# Reshaping a minibinder against Pcc1

The binder covered a surface of the transcription factor Pcc1, from Hypocreomycetidae, where an exposed strand ran beside a long helix. Hydrophobic side chains lay between the two, with polar and charged groups along the margins. The 66-residue minibinder met this surface with its first helix, the preceding loop and its third strand.

Target sequence: MATATDPDFPCSLTLTIPFPTDRLAAVAHQALAVDKELSPLVSRAFVVKSQPADDAASSVLEVHYKATTNRMLRVAVNSFMDSLKLVIEVIEQLDADVLEQK

Starting binder: SEYHDPKQLNVDEETALKIVKDVAKMGDESEIEEYHPEEEGKIYFRVYLLFKKGILYIDLRFNLKQ

Here is the predicted structure of the unmutated complex.
């Protein structure tokens, strides 16, 4: 990966996904980060934040997307949602090990 | 190629709505809430997603093209 001349990234969005614990947010972050952005037209960054609200510790995974065009932004988010769905399904299966057969 | 539209830096509303709808398809059922903060050119969405074991929400924050 190089810092090669990237085009201006005018199209941006931030996604925020809550997790019950800091550990789960970190696991999700690591799983999702395995796929590097291969396109020079898209950039992303992950931030994990703890949000202690109402006596409950909670975490959020923030994903900051930037893209050169609206179309590239949508493509990147769709790919991310596919990966996120798989990560969530894995997390749910681990929580269900006591009661359910996979 | 030359940057000359400083207020045209962000996502158009049509694309934002398409992205939100794409996100909503992730769950078995979904509900979309739209928020208009006081800052011009910003729009926020929260998408509630129903899964077998509960409800997840995802917040999306856009800077819209003006």
């Amino acid at each position: 990966m190089a810092t090669a001349t990237d085009p201006d990234f005018p199209c941006s969005l931030t996604l925020t996904i809550p997790f019950p614990t800091d550990r789960l947010a970190a696991v999700a972050h690591q799983a999702l980060a395995v796929d590097k952005e291969l396109s020079p037209l898209v950039s992303r960054a992950f931030v994990v934040k703890s949000q202690p609200a109402d006596d409950a510790a909670s975490s959020v995974l923030e994903v900051h997307y930037k893209a050169t065009t609206n179309r590239m932004l949508r493509v990147a988010v769709n790919s991310f949602m596919d990966s996120l769905k798989l990560v969530i399904e894995v997390i749910e299966q681990l929580d269900a090990d006591v009661l359910e057969q996979k | 190629s030359e940057y000359h539209d400083p207020k045209q830096l962000n996502v158009d509303e049509e694309t934002a709505l398409k992205i939100v709808k794409d996100v909503a398809k992730m769950g078995d059922e979904s509900e979309i809430e739209e928020y208009h903060p006081e800052e011009e050119g910003k729009i926020y969405f929260r998408v509630y997603l129903l899964f077998k074991k509960g409800i997840l929400y995802i917040d999306l924050r856009f800077n819209l093209k003006q």

All structures and outcomes here were computed rather than measured, so they remain unverified predictions. In each round, a script made substitutions in the baseline, meaning the best design up to that point.

## The central contacts and the paired strand

Round 1 tested D22P+M26E+I58L. Modelled with the target, this variant seemed a far weaker binder, and it had no reliable placement. In the baseline, Asp22 formed a salt bridge with target Arg74, Met26 lay against the target helix, and Ile58 met target Leu15, Ile17 and Met81. Proline in a helix and a charge near hydrophobic residues were both plausible causes.

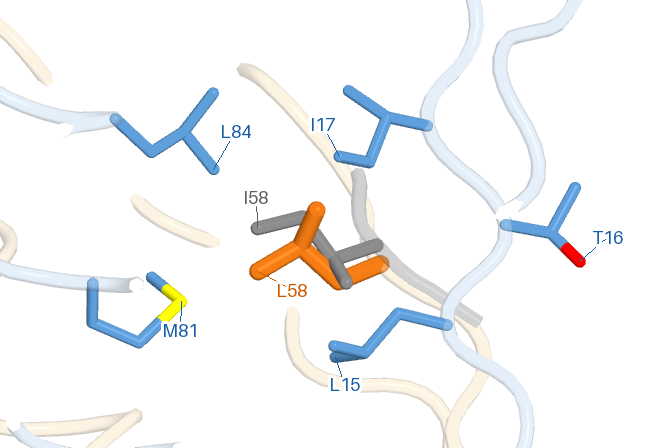
I58L near target Leu15, Ile17 and Met81, with the old side chain gray, the new one orange and target residues blue. Each close-up shows one of several predicted models, with close polar atoms joined by dashes; the text follows the consensus of the predictions, so the two can differ.

In round 2, with G54I+R61K, predicted engagement stayed about steady. Ile54 added a contact with target Glu92, while binder Lys53 and Leu56 lost theirs with target Glu92 and Pro18. Lys61 kept the backbone hydrogen bond to target Thr14, but lacked arginine's hydrogen bond to target Thr16 and salt bridge to Glu62.

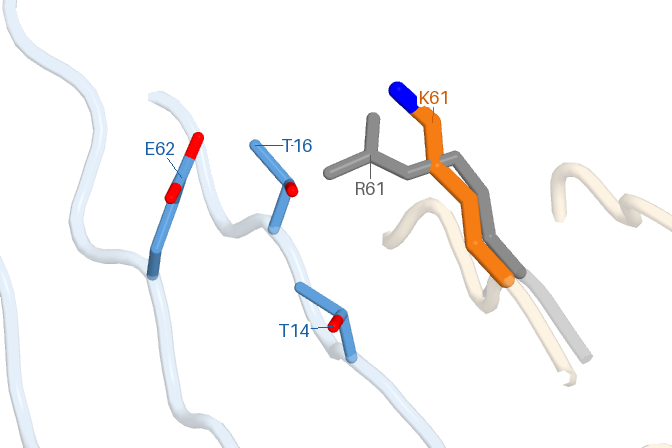
R61K beside target Thr14, Thr16 and Glu62.

Given N10Q+R61L in round 3, the binder was expected to bind much as before. Gln10 only grazed target Pro10, where Asn10 had made a backbone hydrogen bond. Leu61 retained just the backbone bond to target Thr14, suggesting that arginine's side-chain contacts were dispensable.

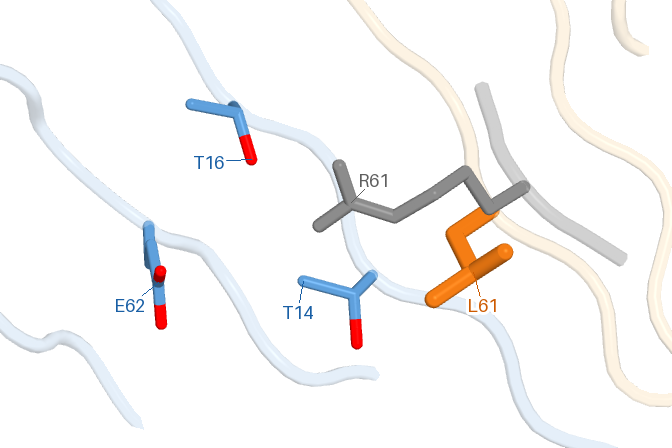
R61L with target Thr14, Thr16 and Glu62.

With Y57S+R61L in round 4, the modelled grip was about the same. The small Ser57 gave up most of tyrosine's contact with target Pro18, and Leu61 again preserved the backbone pairing with target Thr14. An aromatic ring often sits well against proline, but this one appeared optional.

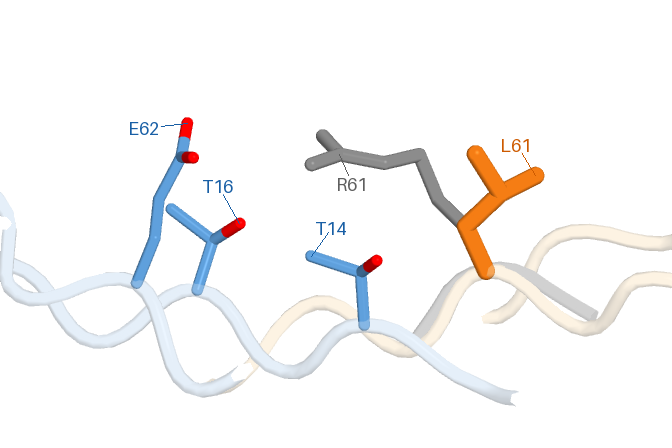
R61L across from target Thr14, Thr16 and Glu62.

Round 5's K53D+R61N variant was about level with the baseline in predicted binding. Lys53 had rested against target Glu92, and Asp53 put a like charge nearby, perhaps tolerated because loops can adjust. Asn61 held the bond to target Thr14, which needed only backbone atoms.

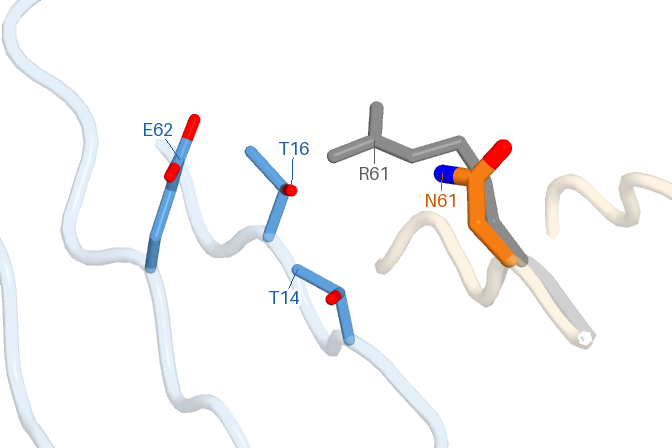
R61N near target Thr14, Thr16 and Glu62.

Round 6 introduced Y3W+D59H, seemingly a weaker binder in the modelled complex. Neither tyrosine nor tryptophan at binder position 3 made a lasting target contact, and His59 kept aspartate's backbone hydrogen bond with target Thr16. The contacts did not explain the decline.

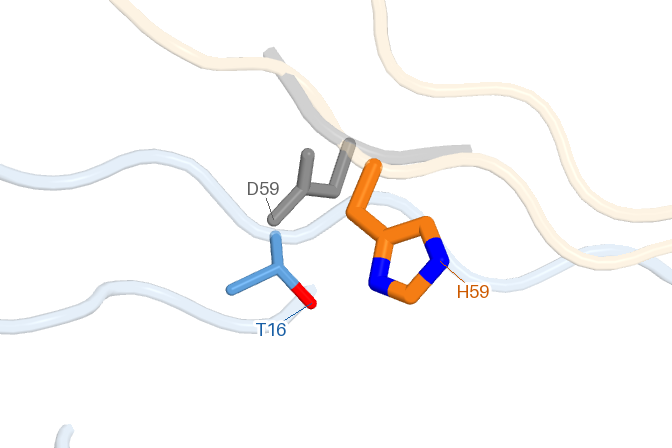
D59H opposite target Thr16.

## The groove between strand and helix

In round 7, with D12S+K18H+L60K, predicted engagement faded sharply, and the model found no convincing bound arrangement. Previously, the backbone of Asp12 had bonded to target Asn70, Lys18 had lain beside target Arg74, and Leu60 had touched target Leu15. Burying lysine's charge in the hydrophobic groove was a likely cost, though it was not tested alone.

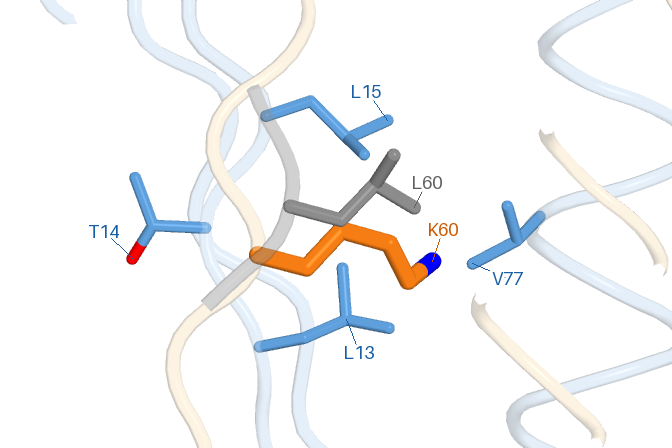
L60K among target Leu13, Thr14, Leu15 and Val77.

Given L9E+F62L in round 8, the binder was predicted to bind about equally well. Glu9 took over leucine's contact with target Pro10, and Leu62 still met target Leu13, although binder Val11 lost touch with target Cys11. A smaller hydrophobic side chain apparently sufficed at position 62.

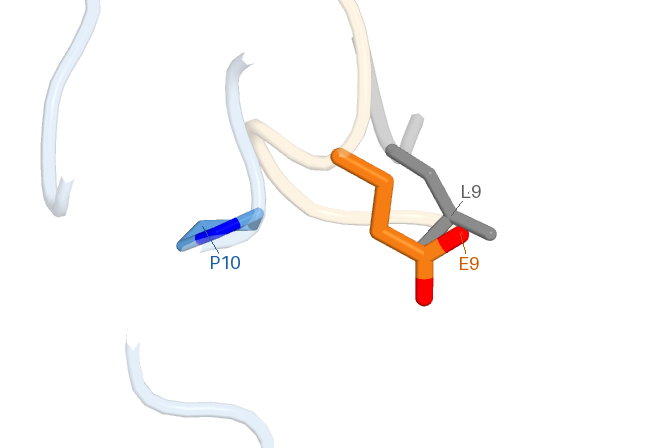
L9E next to target Pro10.

With L9K+I19Y in round 9, the computed grip was far worse, and no dependable complex emerged. Leu9 had contacted target Pro10, while Ile19 had nestled among target Leu13, Leu73, Arg74 and Val77. Since position 9 had already accepted a charge, albeit the opposite one, crowding by the bulky tyrosine seemed the likelier cause.

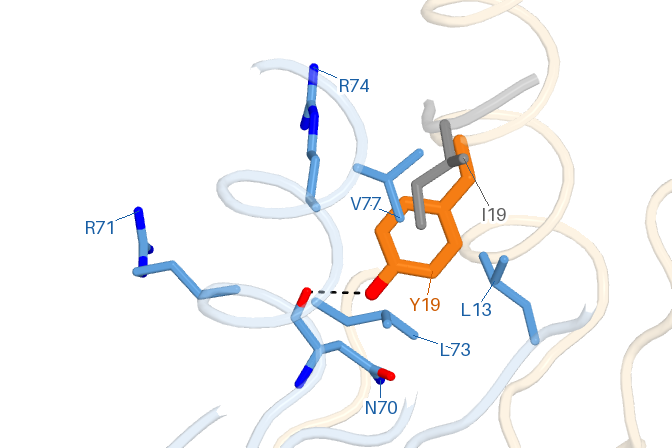
I19Y amid target Leu13, Leu73, Arg74 and Val77.

Round 10's T15S+K18Q+L56I variant roughly matched the baseline in predicted binding. Ser15 kept threonine's contact with target Asn70 and added a hydrogen bond, as binder Asp12 lost its own. Gln18 removed a like charge near target Arg74 but also most of the packing there. Ile56 left target Pro18 and only brushed Ile88. Gains and losses may have cancelled.

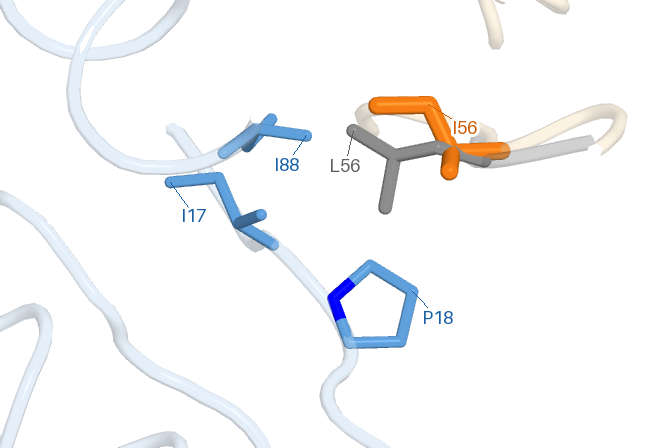
L56I near target Ile17, Pro18 and Ile88.

Round 11 tested K18Y+L60R, which appeared a weaker binder when modelled. Tyr18 lost the contact with target Arg74. Arg60 abandoned target Leu15 for Leu13 and Leu73, hydrogen bonding to target Asn70 and the Ser12 backbone. These new contacts came with a different binding orientation, possibly because the charge needed polar partners that the original hydrophobic site lacked.

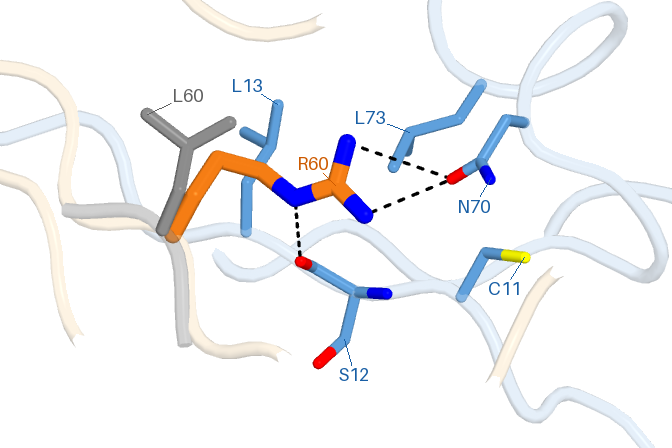
L60R with target Ser12, Leu13, Asn70 and Leu73, the old binder superimposed on the new pose.

In round 12, with I19L+D22E, predicted engagement weakened. Leu19 kept target Arg74 and Val77 but no longer reached Leu13 or Leu73. Glu22 lost aspartate's salt bridge to target Arg74 and hydrogen bond to Asn78. Nearby packing rearranged too, with binder Ile58 leaving target Met81. Both substitutions conserved chemistry, so side-chain shape or length probably mattered on this helix face.

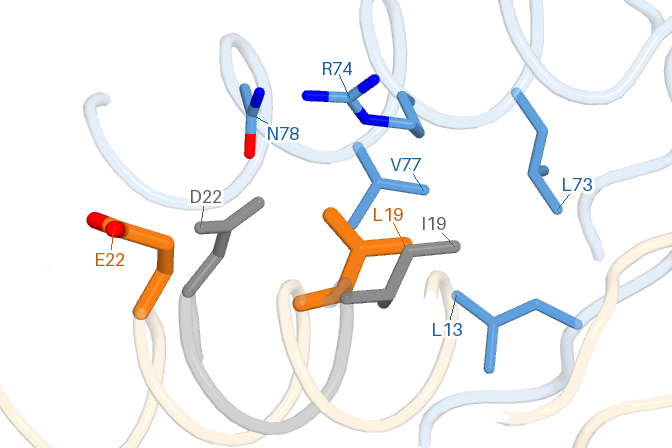
I19L+D22E facing target Leu13, Leu73, Arg74, Val77 and Asn78.

## The loop and the flanks of the groove

Given V11P+D59H in round 13, the binder was expected to bind far worse. Val11 had contacted target Cys11, Ser12 and Leu73, whereas Pro11 merely skimmed target Asn70. His59 stayed paired with target Thr16, but binder Asp12, Leu56 and Arg61 each lost an interaction. Proline may have distorted the loop, although D59H had also featured in round 6's decline.

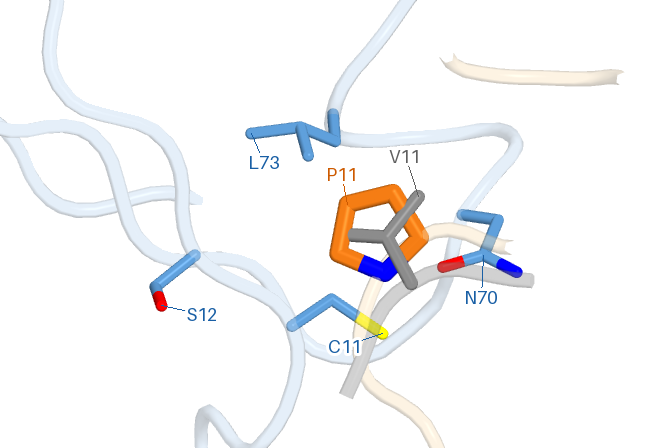
V11P beside target Cys11, Ser12, Asn70 and Leu73.

With V11S+L56M in round 14, the predicted grip was essentially unchanged. Ser11 also shed valine's contacts, and binder Asp12 again lost its bond to target Asn70. The binder shifted, with Met56 meeting target Ile88 instead of Pro18 and Leu60 gaining target Leu13. Valine's packing therefore seemed dispensable, or at least open to compensation.

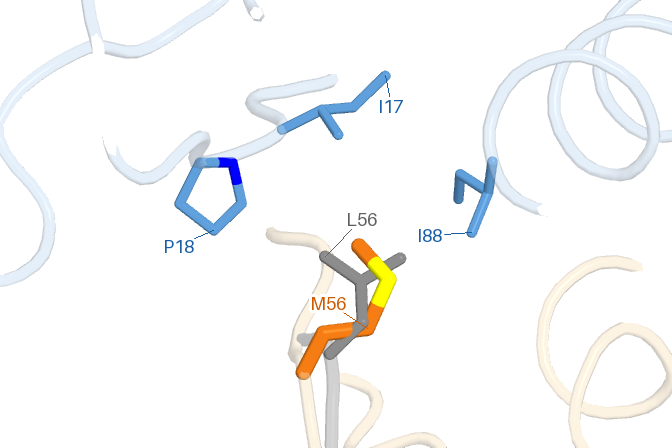
L56M near target Ile17, Pro18 and Ile88.

Round 15's I19Y+F62V variant was predicted to be a much weaker binder than the baseline, and it could not be placed with confidence. Ile19 and Phe62 had both contacted target Leu13. The echo of round 9 strengthened the suspicion that tyrosine did not fit at position 19, though shortening residue 62 may have contributed.

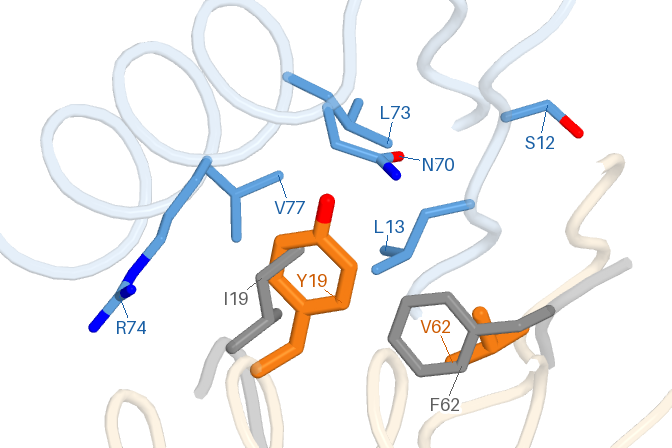
I19Y+F62V with target Leu13, Leu73, Arg74 and Val77.

Round 16 introduced N10G+R61K, seemingly a stronger binder in the modelled complex, and it replaced the starting design as the baseline. Gly10 kept asparagine's backbone bond to target Pro10. Lys61 kept the one to target Thr14 while losing arginine's side-chain contacts. No new contact explained the gain. R61K had appeared in round 2 without benefit, so glycine's backbone freedom may have eased the loop, but neither substitution was isolated.

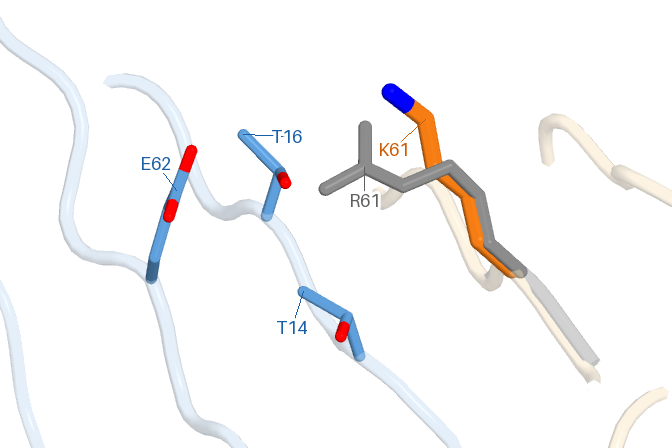
R61K alongside target Thr14, Thr16 and Glu62.

## Along the target helix

In round 17, with Q8E+G54I+L60F, predicted engagement intensified, and all three were carried into the baseline. Gln8 had grazed target Pro10, and Glu8 extended that light touch to Cys11, Thr68, Thr69 and Asn70. Ile54 reached target Ile88 and Glu92, where glycine had offered nothing, and Phe60 preserved leucine's contact with target Leu15.

Elsewhere, binder Met26 and Phe51 gained interactions around target Lys85, while binder Leu9, Val11 and Ile19 each lost some packing. Fuller coverage of the target helix might account for the improvement, but no single substitution could be credited.

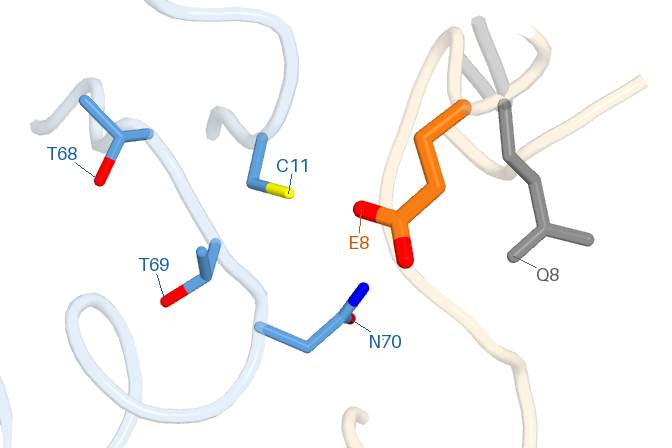
Q8E near target Cys11, Thr68, Thr69 and Asn70.

Given E8D+M26I+L49W in round 18, the binder was expected to bind far worse than this new baseline. Asp8 retained only a faint contact with target Pro10. Ile26 touched target Met81 and Lys85, but lost methionine's contact with Asp82 and its backbone's bond to Lys85. Trp49 pressed against target Met81, Lys85 and Ile88, where leucine had hardly reached Met81. The added bulk may have disturbed the strand pairing, since binder Asn63 lost its backbone bond with target Ser12.

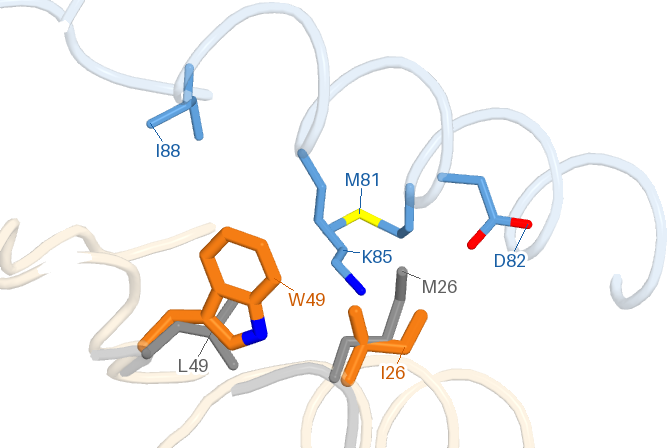
M26I+L49W against target Met81, Asp82, Lys85 and Ile88.

With D12V+M26Q+Y57W in round 19, the modelled grip was much poorer. Val12 lost the backbone bond to target Asn70, Gln26 kept none of methionine's hold on the target helix, and Trp57 met target Ile88 instead of Pro18. The binder shifted, also giving up interactions with target Cys11, Ser12 and Leu73. A polar residue at position 26 was one plausible contributor.

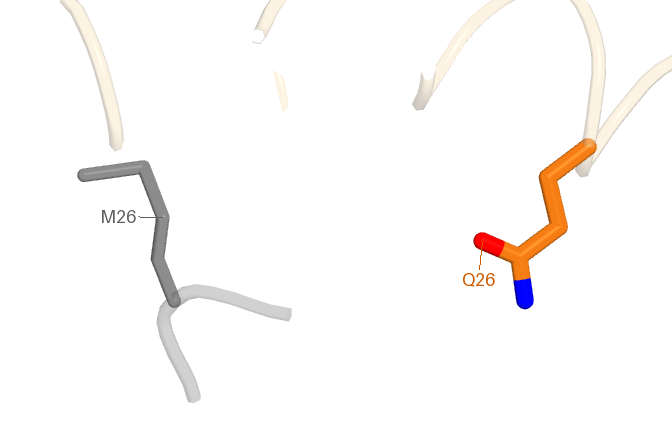
M26Q with the old binder superimposed on the new pose, and no target residue near enough to draw.

## The whole interface

The best design came from round 17 and carried Q8E+N10G+G54I+L60F+R61K. It was predicted to bind far better than the starting design, with a confidently modelled interface.

Final binder: SEYHDPKELGVDEETALKIVKDVAKMGDESEIEEYHPEEEGKIYFRVYLLFKKIILYIDFKFNLKQ

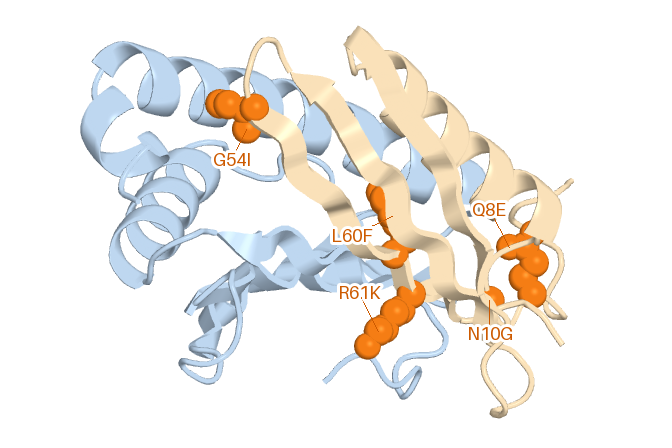
The final complex, with the target pale blue, the binder pale orange and the side chains that differ from the start as orange spheres.

The predictions favored a binder that paired its backbone with the target strand and filled the adjacent groove with hydrophobic side chains. Binder residues 59, 61 and 63 bonded to target Thr16, Thr14 and Ser12. Position 61 accepted varied side chains, whereas both variants with His59 fared worse. Between these positions, Ile58, leucine or phenylalanine at 60, and either of those at 62 covered target Leu13, Leu15 and Ile17.

On the binder helix, the models favored isoleucine at 19, a short acid at 22 facing target Arg74 and Asn78, and flexible, nonpolar methionine at 26 beside target Met81. Glycine at 10 and isoleucine at 54 belonged to the improved combinations. The predictions argued against positive charge at 60, tyrosine at 19, proline at 11 or 22, polar or branched replacements at 26, and tryptophan at 49. Because substitutions always came in groups, each of these preferences remained an inference.